Side-chain replacements in a minibinder against a conserved conjugative plasmid protein

The target is a conserved conjugative plasmid protein of viral origin, possibly a single domain of it.

Target sequence: MIEDKIYRLIKLLLYTAKEENAEVTPTKFQKIFFLLEKEKGVQLDLDFEPWLFGAYSSKLQDYLYRLIEIGEVDIVEKKEIKDPISDAVIGYVKNYVLVCDFKPEEDEKEIEEFFREWVQKK

The starting binder is a helical miniprotein of 82 residues: NDLEEVREALEELRDNPGDRKAANEAYEELREELKERGEEKLLEELEKARRDVEEEGYDDLSGDIVILSAMVKALEAAEARQ

Folding the sequences together gives this model.
Amino acid sequence: MIEDKIYRLIKLLLYTAKEENAEVTPTKFQKIFFLLEKEKGVQLDLDFEPWLFGAYSSKLQDYLYRLIEIGEVDIVEKKEIKDPISDAVIGYVKNYVLVCDFKPEEDEKEIEEFFREWVQKK
Amino acid sequence: NDLEEVREALEELRDNPGDRKAANEAYEELREELKERGEEKLLEELEKARRDVEEEGYDDLSGDIVILSAMVKALEAAEARQ
Repeated sequence: MIEDKIYRLIKLLLYTAKEENAEVTPTKFQKIFFLLEKEKGVQLDLDFEPWLFGAYSSKLQDYLYRLIEIGEVDIVEKKEIKDPISDAVIGYVKNYVLVCDFKPEEDEKEIEEFFREWVQKK
Repeated sequence: NDLEEVREALEELRDNPGDRKAANEAYEELREELKERGEEKLLEELEKARRDVEEEGYDDLSGDIVILSAMVKALEAAEARQ
């Protein structure tokens, strides 16, 4: 169903990023799926909304966190994020990484090429 | 417009953090007010915080905190100079 398709597309994105040695931050992850719906017409019902930093889907984030919970995707933390007022560490810049086996299918080549194009961009 | 309107907007956002449209509007109002007052250093610091969130790819929670805190910091500094 649509949920299984979303899980598979997330893994396809992260697989493609791994092949390209590209980093996938939370912002890039959201942007690529937004463009997938808007530019490739892939309808996933992710309900993107305006956000301070562009379009955002909490539904998409929920799917990603489910994959992390079951151990198929991992988070790699990088530099600290500091509160501008207190200078306290409030979090870390994150990258999402595929950590399960995955094989792209023949009918996924067009989307895989789209992901390959966008994971290399800043 | 004046800093009091920006402060009210920020206080409402602190109480209602999910209103991203209002957050964008408050951000742009503060930016314009800082420009009108010639507060170049405060404006640079505010814009850097937004660039960091966008370019470094902060998650939604961290990004919201950084931007709202940067706006409060810039607002309070501008108010002290009035």

The target site comprises a loop bearing Trp51, Leu52, Phe53 and Tyr56, a second loop bearing Asp83, Pro84 and Ile85, and nearby helix and strand residues. All structures and binding outcomes here are computational predictions, not measurements. Each step modifies the best design so far, called the incumbent, and every replacement is in the binder.

Step 1. N24M replaces Asn24 in helix 2, which rests against the target's Leu52. The N24M form is predicted to grip the target more tightly and becomes the incumbent. Met24 reaches Pro50 and Trp51 as well as Leu52, suggesting that a longer, nonpolar side chain covers this hydrophobic patch better.

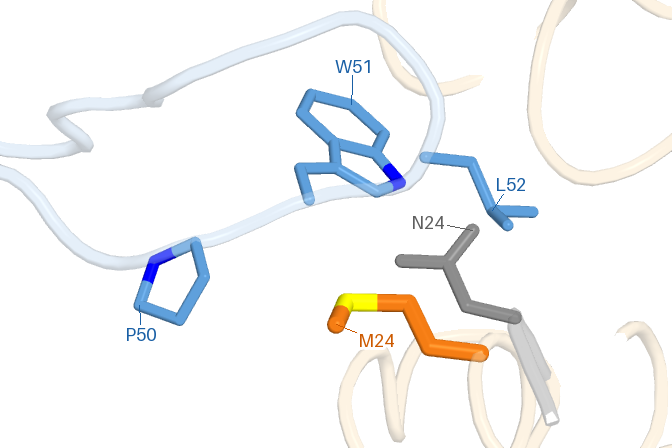
N24M beside the target's Pro50, Trp51 and Leu52, with the old side chain gray, the new one orange and target residues blue. The close-ups each come from a single predicted structure, whose polar contacts are dashed; the text goes by what most predictions agree on, which may be fewer bonds.

Step 2. S69R replaces Ser69 in helix 4, which hydrogen-bonds to the target's Asp83 and touches Pro84 and Ile85. The computed effect on binding is strongly detrimental, and the replacement is discarded. No reliable bound arrangement emerges, so contacts cannot explain why arginine fares poorly here despite the nearby acid.

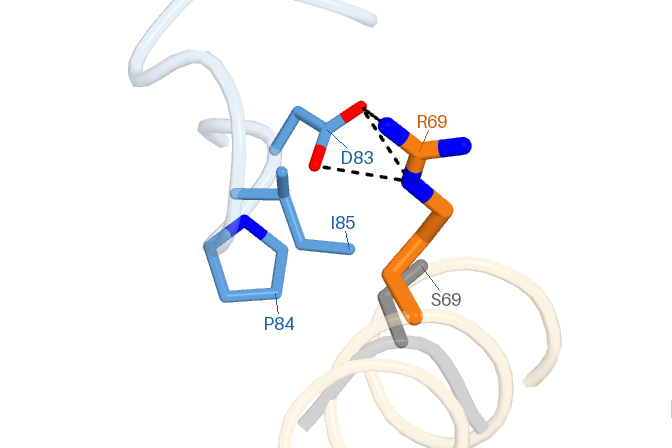
S69R with the target's Asp83, Pro84 and Ile85.

Step 3. D60Q replaces Asp60 in helix 4, which contacts and hydrogen-bonds to the target's Tyr56. Predicted binding is stronger than the incumbent's, and D60Q is carried forward. Gln60 gives up the hydrogen bond but lies against both Trp51 and Tyr56, where a longer, uncharged side chain may suit the aromatic rings. Among other shifts, the binder's Arg20 gains a salt bridge with the target's Glu49, while its Lys73 loses a hydrogen bond to the backbone of Pro84.

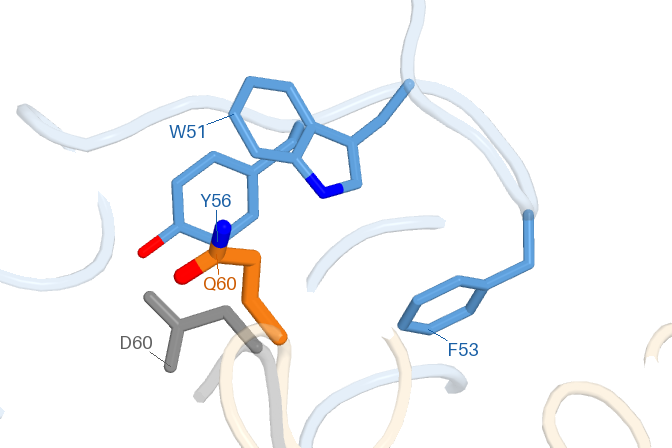
D60Q with the target's Trp51, Phe53 and Tyr56.

Step 4. G63A adds a methyl group to Gly63 in helix 4, which only grazes the target's Phe53. Predicted affinity holds steady, and the incumbent stays. Ala63 makes no consistent target contact, so the methyl group appears tolerated but idle in this setting.

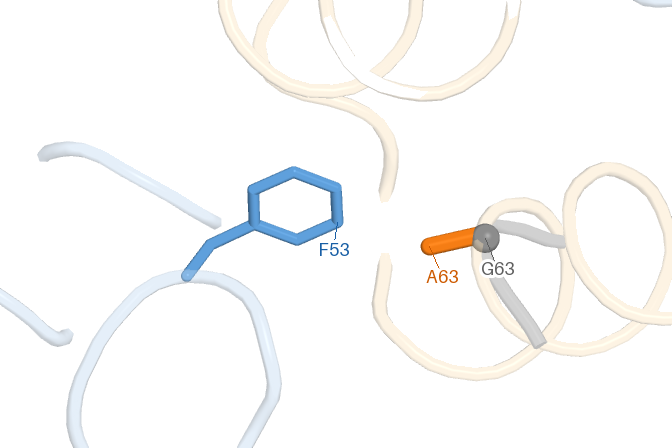
G63A with the target's Phe53.

Step 5. D59H, Q60E and I65N are made together. Loop residue Asp59 touches the target's Pro26 and forms a salt bridge with Lys94, while Gln60 meets Trp51 and Tyr56, and Ile65 in helix 4 meets Ile90. This form is predicted to grip far less tightly and is dropped. Its placement is uncertain. Removing the charge partner of Lys94, placing an acid by the rings and making position 65 polar could each contribute.

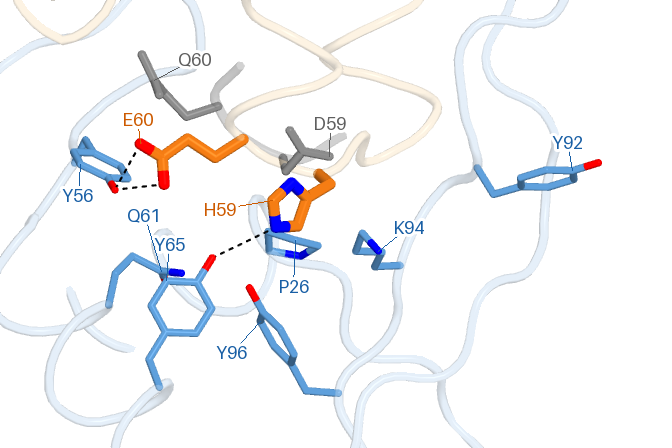
D59H and Q60E with target residues including Pro26, Tyr56 and Lys94.

Step 6. R50A, I65L and S69A alter Arg50 in helix 3, which hydrogen-bonds to the backbone of the target's Leu52, along with Ile65 beside Ile90 and Ser69 beside Asp83. The modelled effect is strongly detrimental, leaving the incumbent unchanged. No dependable complex is obtained. Neither alanine can supply the former side-chain hydrogen bond, a plausible cost, although no replacement is isolated.

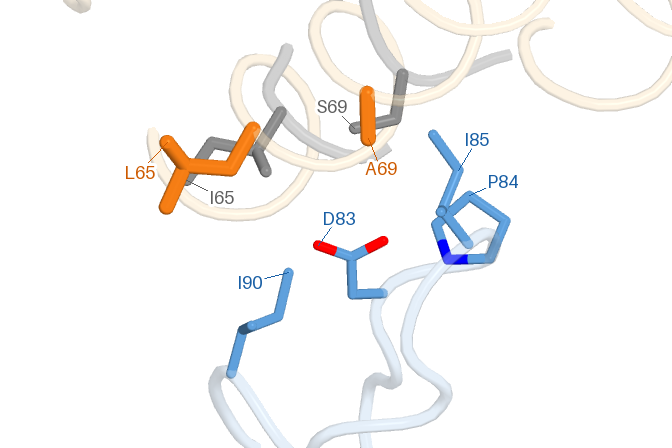
S69A and I65L with the target's Asp83, Pro84, Ile85 and Ile90.

Step 7. G57S replaces loop residue Gly57, which lightly brushes the target's Thr25, Pro26 and Thr27. Computed binding is much weaker than the incumbent's, and glycine is retained. The variant has no well-defined position on the target. The loop may need a backbone conformation that glycine adopts easily, or may lack room for a side chain.

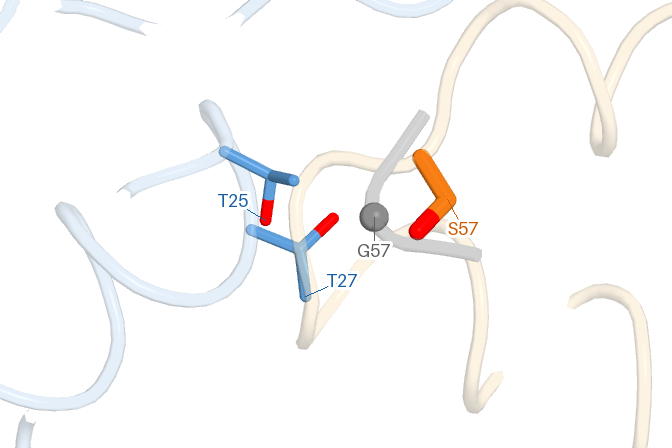
G57S, laid onto the earlier design's pose, with the target's Thr25 and Thr27.

Step 8. I67Y replaces Ile67 in helix 4, which sits against the target's Leu52 and Phe53. Predicted affinity declines, so the incumbent stands. Tyr67 touches the same residues, and the binder's Met24 and Arg50 even gain contacts, leaving the decline unexplained. A rigid ring with a polar tip may fit here less well than an aliphatic chain.

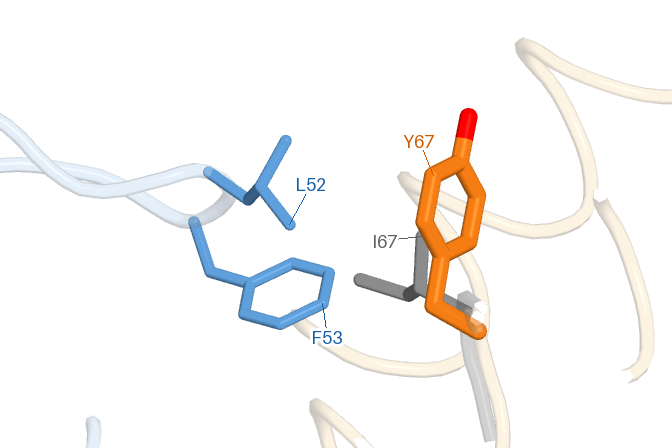
I67Y with the target's Leu52 and Phe53.

Step 9. G63A, I67M and S69R are combined along helix 4. Gly63 skims the target's Phe53, Ile67 contacts Leu52 and Phe53, and Ser69 hydrogen-bonds to Asp83. This form is predicted to grip far more tightly, and all three replacements enter the incumbent. Ala63 now nestles against Trp51 and Phe53, Met67 keeps the isoleucine's partners, and Arg69 forms a salt bridge with Asp83 while lying along Pro84 and Ile85.

Alone, G63A is neutral and S69R strongly unfavorable, although the latter result precedes D60Q. Flexible methionine may let the helix settle so that both become useful, but I67M is never tested alone and cannot be given the credit.

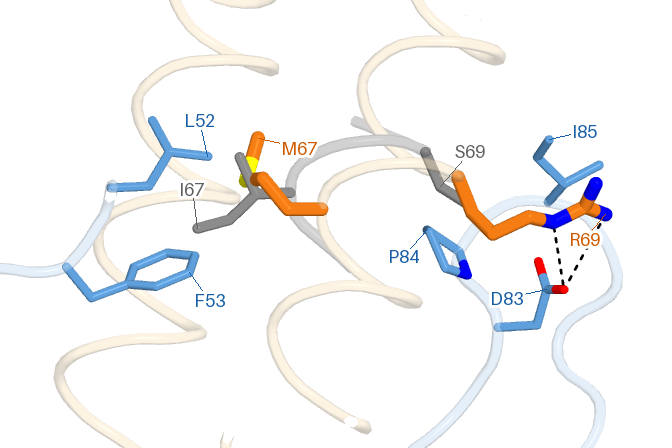
S69R and I67M with the target's Leu52, Phe53, Asp83, Pro84 and Ile85.

Step 10. E56Y, D59S and I65V alter Glu56 in helix 3 and Asp59, which form salt bridges with the target's Lys79 and Lys94 respectively, and Ile65, now only marginally in contact with Ile90. The predicted effect is strongly detrimental, and the set is rejected. The binding geometry is unresolved. Losing both acids opposite the lysines is a plausible cause, inseparable here from the other changes.

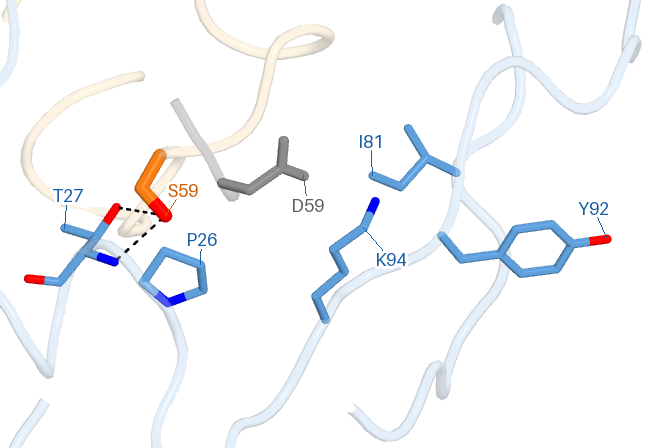
D59S with target residues including Pro26, Thr27 and Lys94.

Step 11. D59E, Q60W and R69Q change the binder's partners for the target's Lys94, the Trp51 and Tyr56 rings, and Asp83, respectively. Modelled binding is far weaker than the incumbent's, and none is kept. No trustworthy arrangement is found. Glu59 preserves the charge but lengthens the reach, Trp60 adds considerable bulk and Gln69 cannot form a salt bridge; any of these might matter.

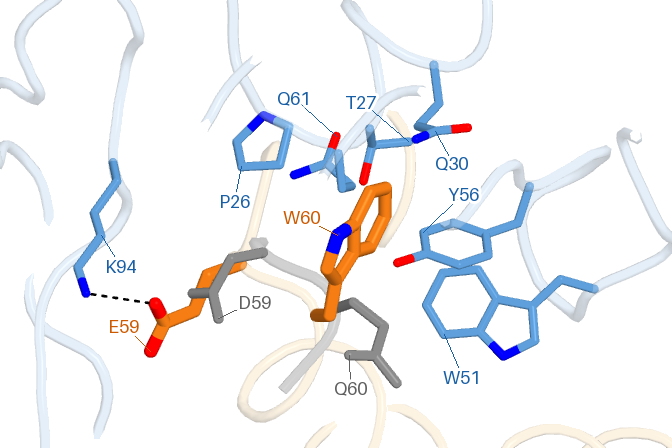
Q60W and D59E with target residues including Trp51, Tyr56 and Lys94.

Step 12. A63L enlarges Ala63, which contacts the target's Trp51 and Phe53. Predicted affinity declines sharply, and alanine stays. The variant cannot be placed reliably. Since glycine and alanine are both accommodated, the space beside these rings probably cannot hold leucine.

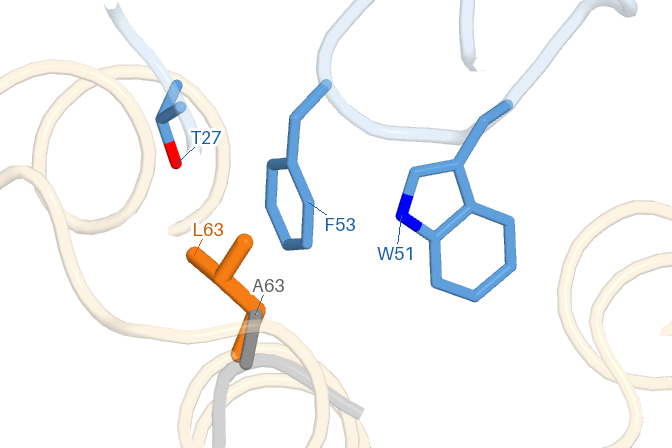
A63L with the target's Thr27, Trp51 and Phe53.

Step 13. E54R reverses the charge of Glu54 in helix 3, which forms a salt bridge with the target's Lys31 and touches Phe53. This form is predicted to grip about as tightly, and the incumbent is retained. Arg54 loses the salt bridge but keeps the Phe53 contact, suggesting that this charge pair contributes little.

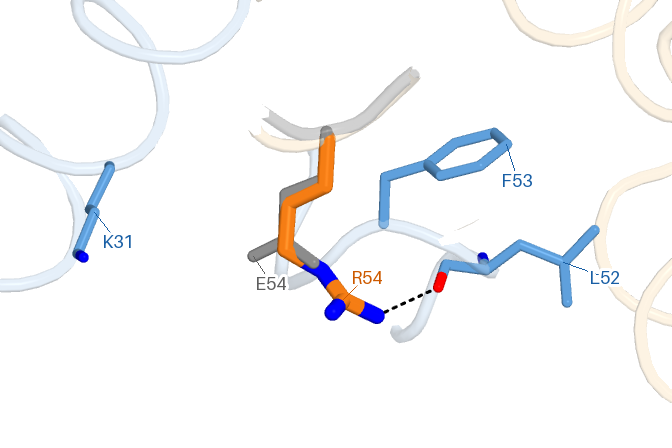
E54R with the target's Lys31, Leu52 and Phe53.

Step 14. Q60D, A63G and D64H alter three helix 4 residues around the target's Trp51. Gln60 also touches Tyr56, Ala63 also touches Phe53, and Asp64 hydrogen-bonds to Trp51. The computed effect is strongly detrimental, and the variant is set aside. His64 keeps the hydrogen bond, but Asp60 lacks the Tyr56 contact and Gly63 only skims Phe53. The binder's Val72 and Lys73 also lose interactions with Ile85 and Pro84. Thinner coverage of both target loops may be responsible.

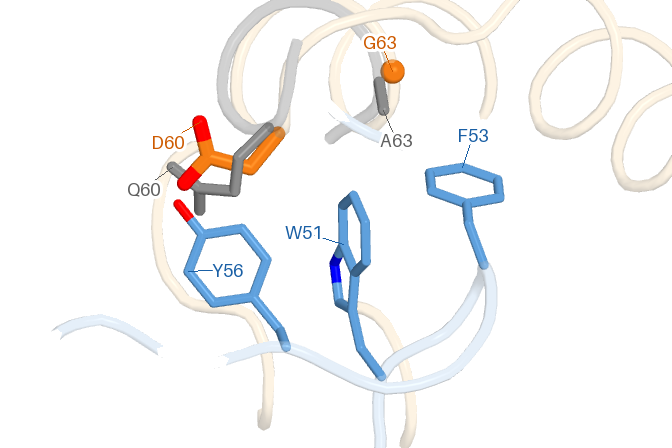
Q60D and A63G with the target's Trp51, Phe53 and Tyr56.

Step 15. M24N restores asparagine in place of Met24, which spans the target's Pro50, Trp51 and Leu52. Predicted binding is weaker than the incumbent's, so methionine remains. Asn24 touches only Leu52 and hydrogen-bonds to its backbone. In agreement with step 1, broad nonpolar coverage appears worth more than that bond.

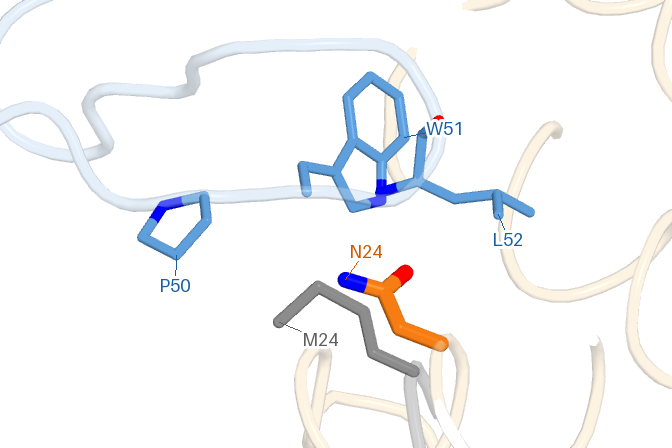
M24N with the target's Pro50, Trp51 and Leu52.

Step 16. Q60D, M67I and R69T replace Gln60 at the target's Trp51 and Tyr56, Met67 at Leu52 and Phe53, and Arg69 at Asp83, Pro84 and Ile85. Predicted affinity declines steeply, and the incumbent stands. No credible complex emerges. All three side chains become shorter and the charge opposite Asp83 disappears, but their separate effects are unknown.

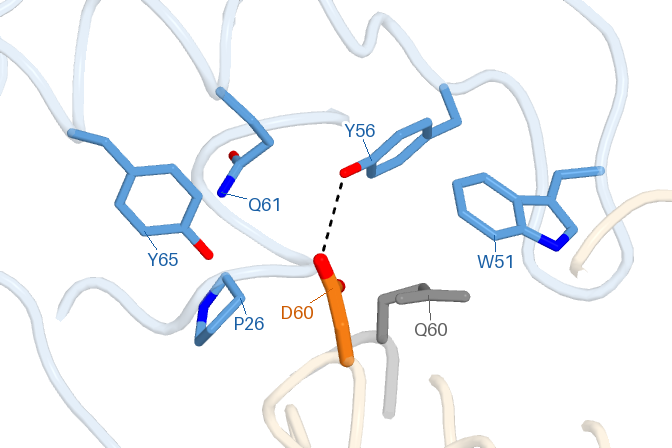
Q60D with target residues including Pro26, Trp51 and Tyr56.

The best design overall comes from step 9 and carries N24M, D60Q, G63A, I67M and S69R. Its interface is modelled with confidence, and its predicted binding is far stronger than the starting binder's.

Final sequence: NDLEEVREALEELRDNPGDRKAAMEAYEELREELKERGEEKLLEELEKARRDVEEEGYDQLSADIVMLRAMVKALEAAEARQ

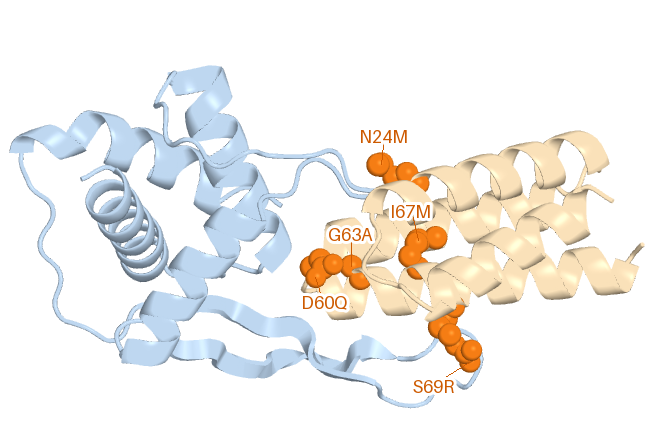
The final complex, with the target pale blue, the binder pale orange and side chains that differ from the start as orange spheres.

For this target, the predictions favor close, largely nonpolar coverage of the loop from Pro50 to Tyr56. On the binder, that means methionine at 24, uncharged glutamine at 60, a residue as small as alanine at 63 and an aliphatic chain at 67. Arginine at 69, facing the target's Asp83, is favored only in the company of Gln60, Ala63 and Met67.

The predictions also favor keeping the binder's Gly57 and, on weaker evidence from combined replacements, Arg50 at the target's Leu52 backbone and Glu56 and Asp59 opposite Lys79 and Lys94. The charge at 54 appears to matter little. They disfavor asparagine at 24, serine at 57, aspartate at 60, leucine at 63 and tyrosine at 67.